Mutating a minibinder against a Comamonadaceae glycogen/starch synthase

The target is a glycogen/starch synthase from Comamonadaceae, possibly a single domain of it.

Target sequence: MNPIKVLYVCSEVYPLLKTGGLADVSAGLPPALAAAGADVRLLLPAFPSVLAGVTPEGPALPVPAGGAPGLPWDLGPRPDTAAGPAPWLQAGRIGASGQPVLLLHAPGLYDRGGNPYLDATGRPWPDSAQQFAWLGWAAALLGTGLDPAW

Starting binder: GLDIDVEIDDGKIEIDVELDDGDRKRRLHVIFANDDDAPVIIVDPDFAGVRVVAAQVGGRLVLMAVPDDDDDDRVPVPAPEDVEDPDEVLALA

Predicted complex (target, then binder):
Amino acid sequence: MNPIKVLYVCSEVYPLLKTGGLADVSAGLPPALAAAGADVRLLLPAFPSVLAGVTPEGPALPVPAGGAPGLPWDLGPRPDTAAGPAPWLQAGRIGASGQPVLLLHAPGLYDRGGNPYLDATGRPWPDSAQQFAWLGWAAALLGTGLDPAW
Amino acid sequence: GLDIDVEIDDGKIEIDVELDDGDRKRRLHVIFANDDDAPVIIVDPDFAGVRVVAAQVGGRLVLMAVPDDDDDDRVPVPAPEDVEDPDEVLALA
Repeated sequence: MNPIKVLYVCSEVYPLLKTGGLADVSAGLPPALAAAGADVRLLLPAFPSVLAGVTPEGPALPVPAGGAPGLPWDLGPRPDTAAGPAPWLQAGRIGASGQPVLLLHAPGLYDRGGNPYLDATGRPWPDSAQQFAWLGWAAALLGTGLDPAW
Repeated sequence: GLDIDVEIDDGKIEIDVELDDGDRKRRLHVIFANDDDAPVIIVDPDFAGVRVVAAQVGGRLVLMAVPDDDDDDRVPVPAPEDVEDPDEVLALA
């Protein structure tokens, strides 16, 4: 019997990034799913504090830019990477727990100061909708099999 | 505290999360059957401000739990109350 594959997607996870109780749910739910027999992957953005707590393992996976017809989210314009590639996923493990994780890298969206919701001055990020749209797009692609190893 | 119960049986998954912060309990309950495109999501009203999306995408269950952008009165504010909690230090970095 093949285990049910579950992708848990979040913006925060204890101890790497916490603004409230959602981070505790993100830390506890994936292991509980695995203990019940699910084949679980955790997806979250590569915010600096998250990236610092993850040991990379395996290859980077490009995430195709732009929206595809029939998906639940309209992604809007591609993030400006200037001379860089499309967003990409990096597999790894949370160093504190060993939890397998997929980090979404999108320069200009996640690799900056502040937290997931507020910039360094305490104001909402002006591109918050695009931050979460790319997260949802990556989740949809992973659900359809973007990662050949999962 | 945080209580999480997950059961998987006959292609059905049931997730029950209870978060108790001493003042109130908040519950998230997700029921998903493998042959159903529309998972049943039951969210306690006090769990407001979190959007939960559960869908079968391809051969996988995708569960996304993030703050609800449609309710700006409910945007999670970084917790300034615990400057002694190292997990909150990133809030304004």

All structures and changes in binding described here are predictions, not measurements.

For V6F/V57P, the prediction is a large setback from the starting binder, which serves as the reference. Binder V6 originally rests against target A32, L33 and A36, and binder V57 against target A140 and G143. The mutant cannot be placed reliably. Phenylalanine may crowd the target helix, and proline may disrupt the binder's fourth strand, but their effects cannot be separated.

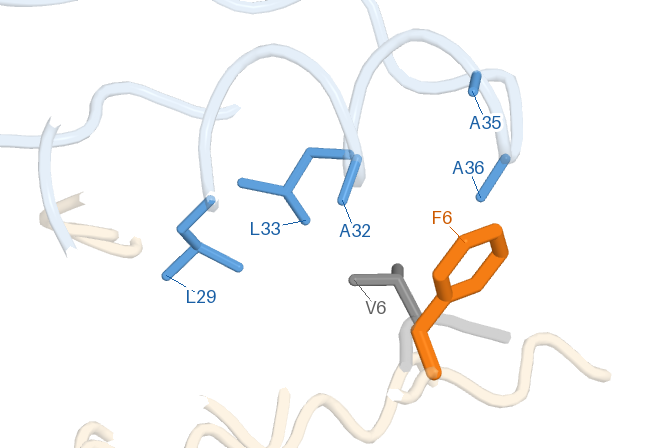
V6F laid onto the reference pose near target L29, A32, L33 and A36, with the old side chain gray, the new one orange and target residues blue. In every panel, a dashed line is a polar contact in that particular model; the text goes by what most predictions agree on, which may be fewer bonds.

I8W/L90P reduces predicted target engagement. The larger side chain at binder position 8 leaves target A36 and A38 for target I4, and the binder shifts. Position 90 makes no lasting contact in either form, though proline could disturb the binder helix in which it sits.

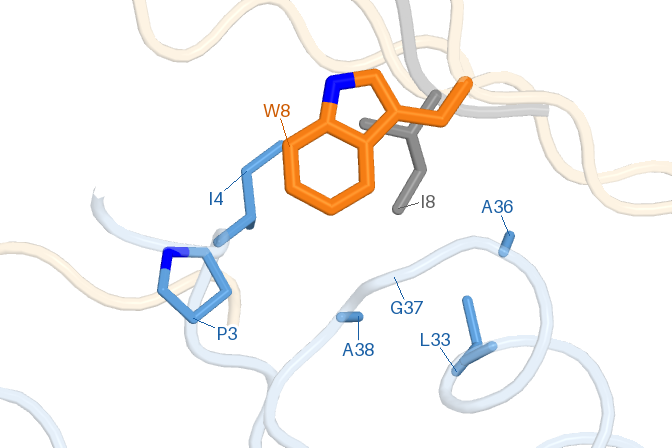
I8W with target I4, A36, G37 and A38.

With R60N/L63V/A91S, the modelled association deteriorates sharply. In the reference's fifth strand, R60 lies against target K5, G143 and W150 and hydrogen-bonds to the backbone of the latter two, while binder L63 pairs through its backbone with target L7 and V9. Binder A91 has no regular partner. The mutant has no dependable pose, so the cause remains open.

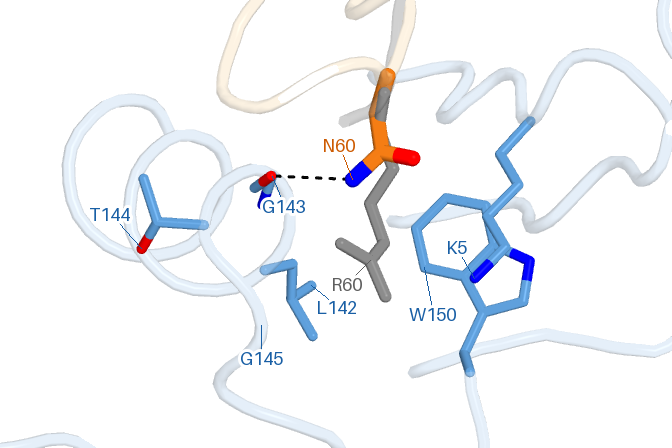
R60N with target K5, G143 and W150.

Swapped into the reference, R60E/L92I impairs predicted binding. Glutamate removes the like-charge pairing with target K5, forms a salt bridge with target R41 and hydrogen-bonds to the backbone of target L7. Binder I92, in the helix, newly touches target W73. These apparent gains come with a shifted pose and loss of the hydrogen bonds to target G143 and W150, which may matter more than matching charges.

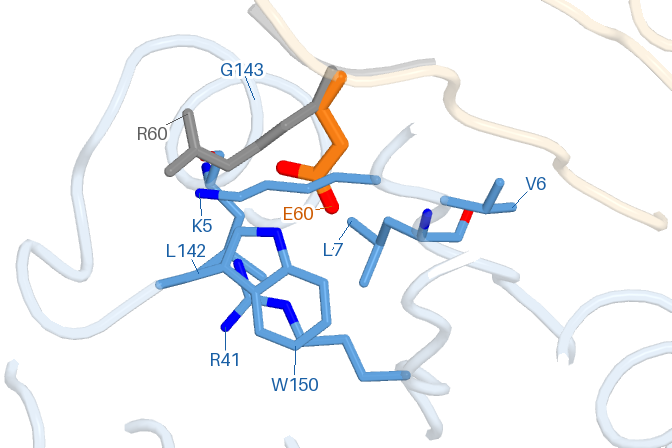
R60E with target K5, L7, R41, G143 and W150.

L19I/P67I/D87S is a computed setback. As the binder shifts, position 19 on its second strand loses target G21. Binder I67 keeps proline's contacts with target L22 and Y117, and binder S87 only grazes target A140. The lost contact is a plausible cause, although it is not tested alone.

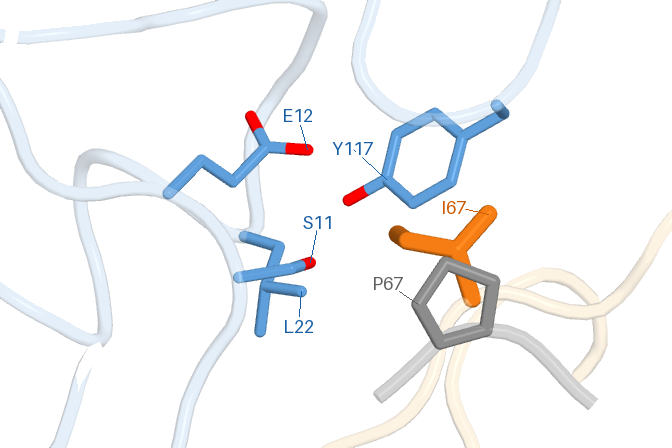
P67I with target S11, E12, L22 and Y117.

Predicted engagement falls far below the reference with L63S/A91M. No reliable pose remains to show the pairing of binder position 63 with target L7 and V9, while binder position 91 had no stable contact to lose. Serine retains the backbone groups needed for pairing, so any harm it does may come through poorer support of the strand.

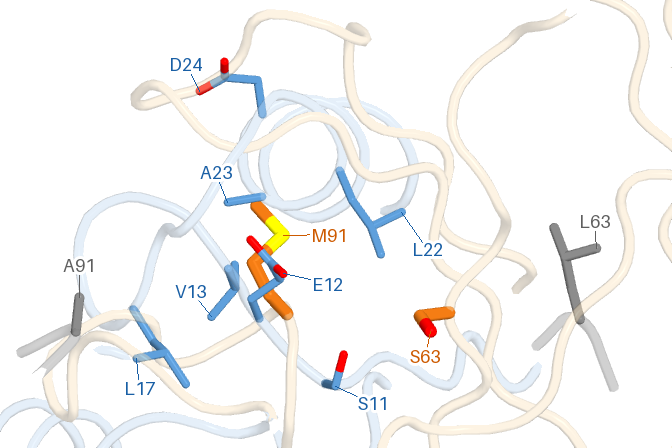
L63S/A91M laid onto the reference pose near target S11, V13, L17 and L22.

With I8Y/L63G, association is expected to weaken greatly. Tyrosine adds bulk where binder I8 meets target A36 and A38, and glycine makes the pairing strand more flexible. Either could be harmful, and the mutant's placement is too uncertain to distinguish them.

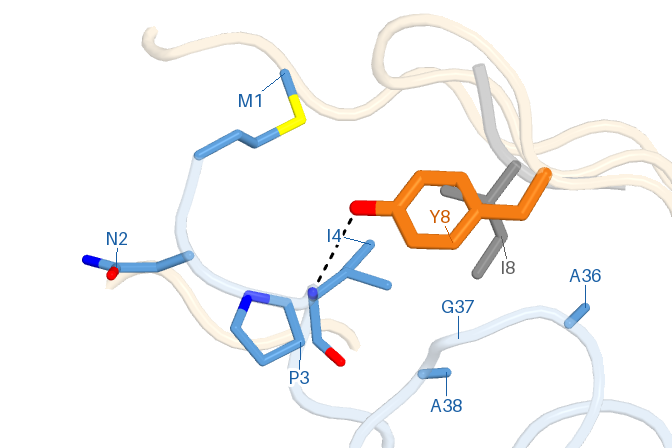
I8Y with target I4, A36, G37 and A38.

Introducing I4V/R60Y/D87H impairs modelled binding. On the binder's first strand, the shorter V4 loses target G28, and binder L2 loses target D24 as the pose moves. Binder Y60 preserves the hydrogen bond to target W150 but not that to G143. A new contact between binder H87 and target W137 apparently does not compensate.

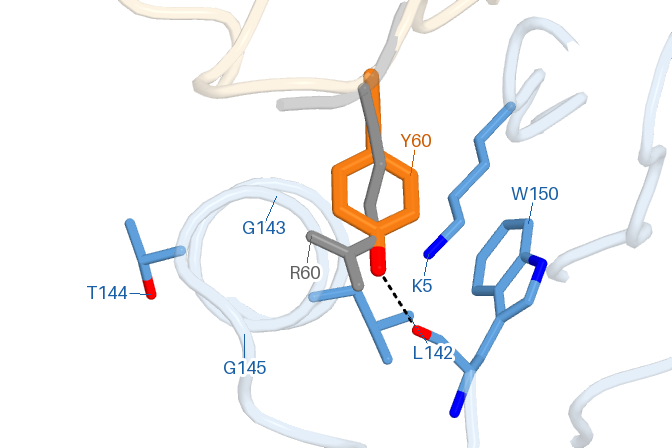
R60Y with target K5, L142, G143 and W150.

V57F/A91L is predicted to be neutral and is not retained. Binder F57 keeps target A140 and G143 and adds T144, while binder position 91 still has no consistent partner. The pose adjusts, and binder R60 loses its hydrogen bond to target G143, so gain and loss may cancel.

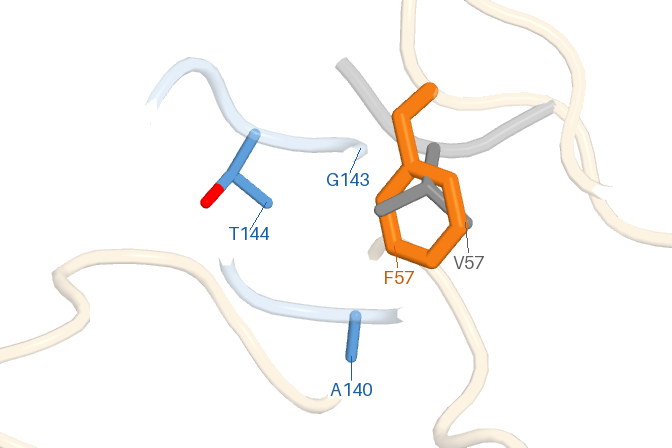
V57F with target A140, G143 and T144.

V66I/E88A leaves computed engagement comparable to the reference, which stays in place. Binder V66 only brushes target L22 and F132, whereas the larger isoleucine settles against F132 in a shifted pose. Position 88 in the binder helix remains unengaged. The closer hydrophobic contact brings no evident net benefit.

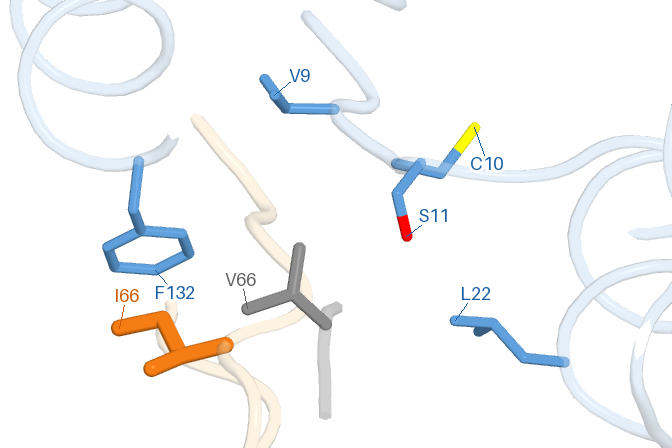
V66I with target C10, L22 and F132.

With I15H/G59P, the predicted association deteriorates. Binder I15, on the second strand, rests on target L29 and L33, and the more polar histidine holds neither. The binder moves, its L2 losing target D24 and V25 and its V6 losing target L33. Binder loop position 59 makes only glancing contacts before and after. The pattern suggests loosened packing along the target helix.

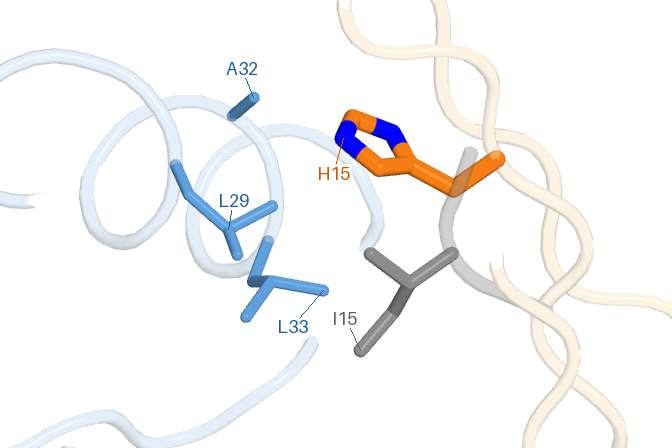
I15H with target L29, A32 and L33.

Placed in the reference, R60T/L63N/P76W severely impairs predicted binding. The binder adopts a different pose in which none of these positions holds the target. Position 60 gives up target K5, G143 and W150, position 63 its pairing with target L7 and V9, and loop position 76 its faint touch on target Y117.

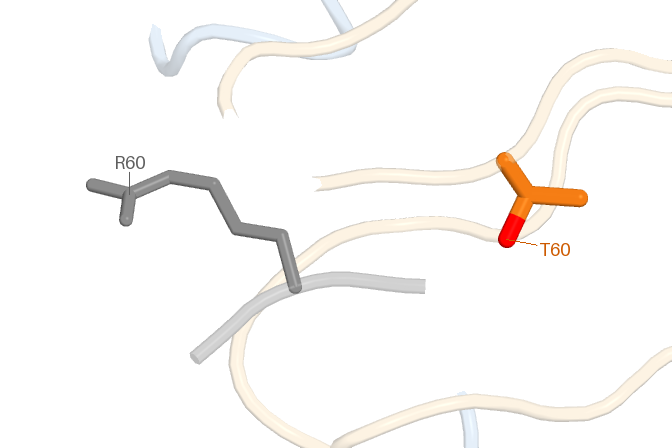
R60T with the old binder laid onto the new pose and no target residue near enough to draw.

L63Q/L90I amounts to a large predicted setback. The binder can no longer be positioned with confidence. L90I is a conservative exchange at a helix position without lasting target contact, so suspicion falls on the polar glutamine in the strand that pairs with target L7 and V9. Valine, serine, glycine and asparagine there accompany similar losses, though always alongside other mutations.

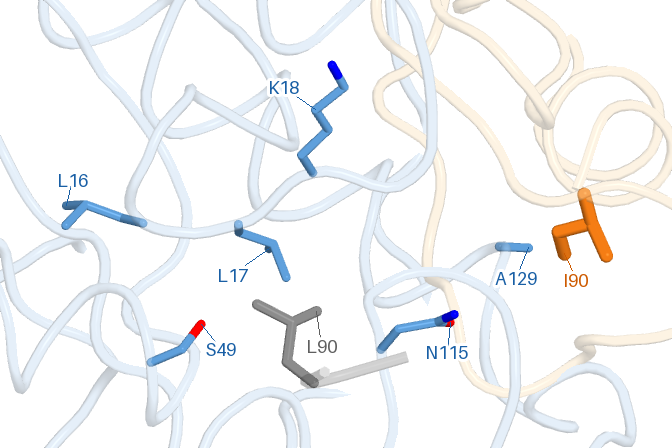
L90I laid onto the reference pose near target L16, L17, K18 and N115.

Modelled engagement with P78N/D87S/E88T is about that of the reference, and the mutations are not kept. In a shifted pose, binder loop residue N78 skims target W125, P126, S128 and A129, where proline had no stable contact. Binder helix positions 87 and 88 stay unengaged. Such light contacts seem to count for little.

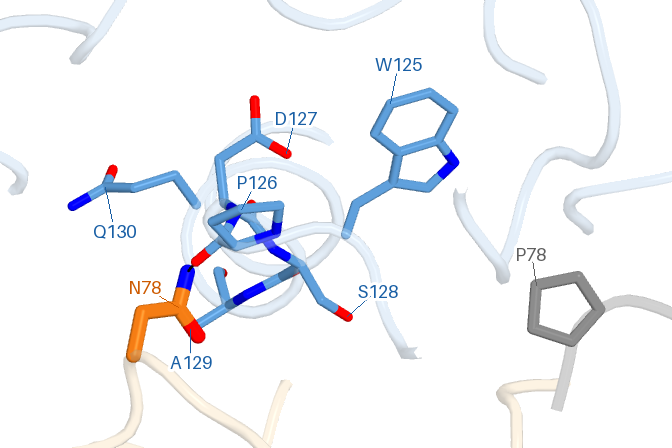
P78N with the old binder laid onto the new pose, near target W125, P126, S128 and A129.

With A65L/D68A, the predicted association improves, and this mutant becomes the reference. Binder position 65 keeps its backbone pairing with target V9, while its packing moves from target Y8 to L22. Binder L61 also trades target V6 for I4 as the pose adjusts. Since binder loop position 68 holds no contact in either form, leucine's longer hydrophobic reach is the likelier explanation, although removing aspartate's charge may contribute.

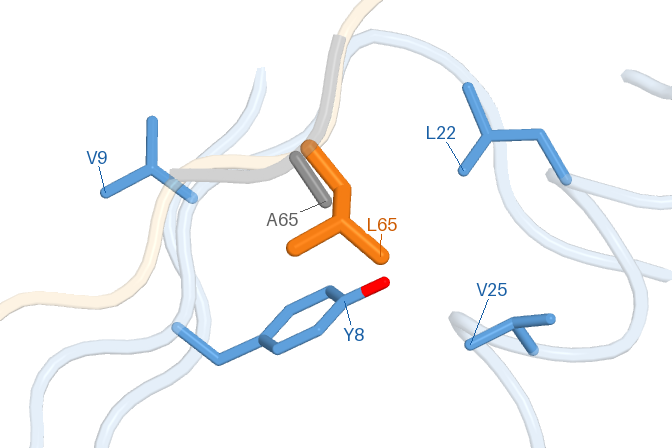
A65L with target Y8, V9, L22 and V25.

Added to this new reference, V17Q/L65F strongly impairs computed binding. Binder Q17 keeps target V25 but loses L29, bringing a polar amide to a hydrophobic surface. Binder F65 retains target V9 and L22 and adds Y8. Its neighbors L63, V66 and P67, however, lose target Y8, C10 and L22, respectively, despite new contacts with target A32, F132 and G136. The ring may displace the strand, but glutamine could equally be responsible.

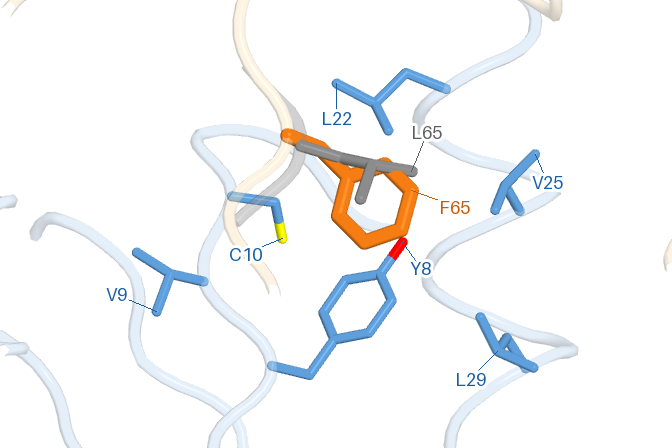
L65F with target Y8, V9, C10 and L22.

I13L/V66L/P67G is a predicted improvement and is carried forward as the reference. On the second strand, binder L13 keeps target I4 and adds L33. Binder L66 keeps target C10 and F132 and adds S11. Binder G67 exchanges proline's packing against target L22 and Y117 for hydrogen bonds from its backbone to target S11 and Y117, perhaps helped by the flexibility and amide hydrogen that proline lacks. In the adjusted pose, binder F32 meets target I4, and binder L61 returns from target I4 to V6. No single mutation can be given the credit.

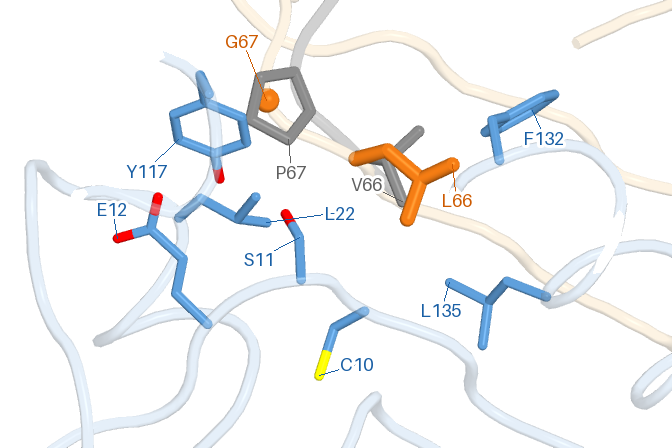
V66L/P67G with target C10, S11, Y117 and F132.

I4H/L65V/D69N lowers expected engagement relative to that reference. Binder H4 keeps target G28 but exchanges L29 for A32, the shorter binder V65 keeps target Y8 and V9 but loses L22, and binder loop residue N69 merely brushes target Y117 and L118. As the pose moves, binder L13 loses target I4, and binder L66 and G67 both lose target S11. Poorer hydrophobic packing may thus unsettle neighboring contacts.

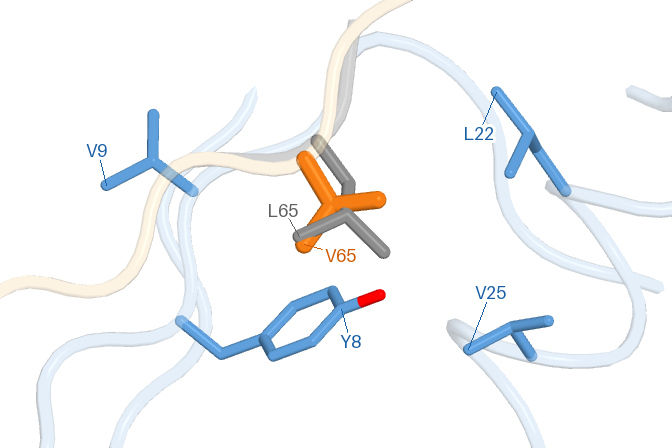
L65V with target Y8, V9, L22 and V25.

The best design carries I13L/A65L/V66L/P67G/D68A. It is predicted to bind far better than the starting binder, with a confidently modelled interface.

Final binder: GLDIDVEIDDGKLEIDVELDDGDRKRRLHVIFANDDDAPVIIVDPDFAGVRVVAAQVGGRLVLMLLGADDDDDRVPVPAPEDVEDPDEVLALA

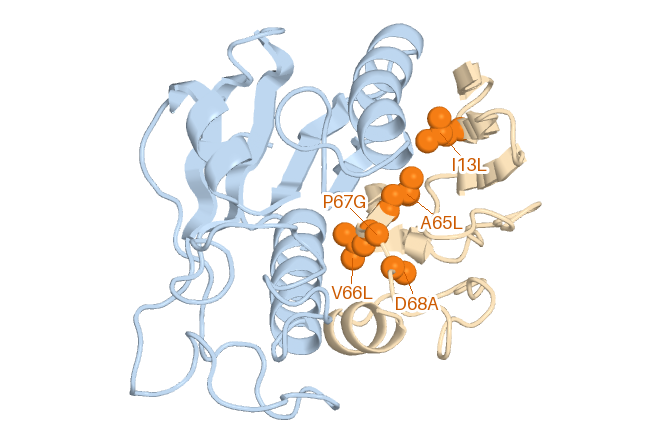
The whole final complex, with the target pale blue, the binder pale orange and side chains that differ from the start as orange spheres.

The predictions favor a binder strand that pairs, through positions 61, 63 and 65, with the backbone of target K5, L7 and V9. Leucine is best kept at binder position 63, since every mutant replacing it fares far worse, even with valine, a pattern that backbone pairing alone does not explain. Further along, the favored combination is leucine at 65 against target Y8 and L22, leucine at 66 against target C10, S11 and F132, and glycine at 67 bonding to target S11 and Y117. At binder position 60, arginine appears preferable to every replacement tried, despite nearby target K5, perhaps because it bonds to the backbone of both target G143 and W150.

The models also favor aliphatic side chains at binder positions 2, 4, 6, 8, 13, 15, 17 and 19, covering the target surface from G21 to A38. Because all mutations come in groups, these preferences remain inferences. They argue against polar or bulky aromatic residues on that face, against new prolines, and against trading established backbone hydrogen bonds for a salt bridge or peripheral contacts.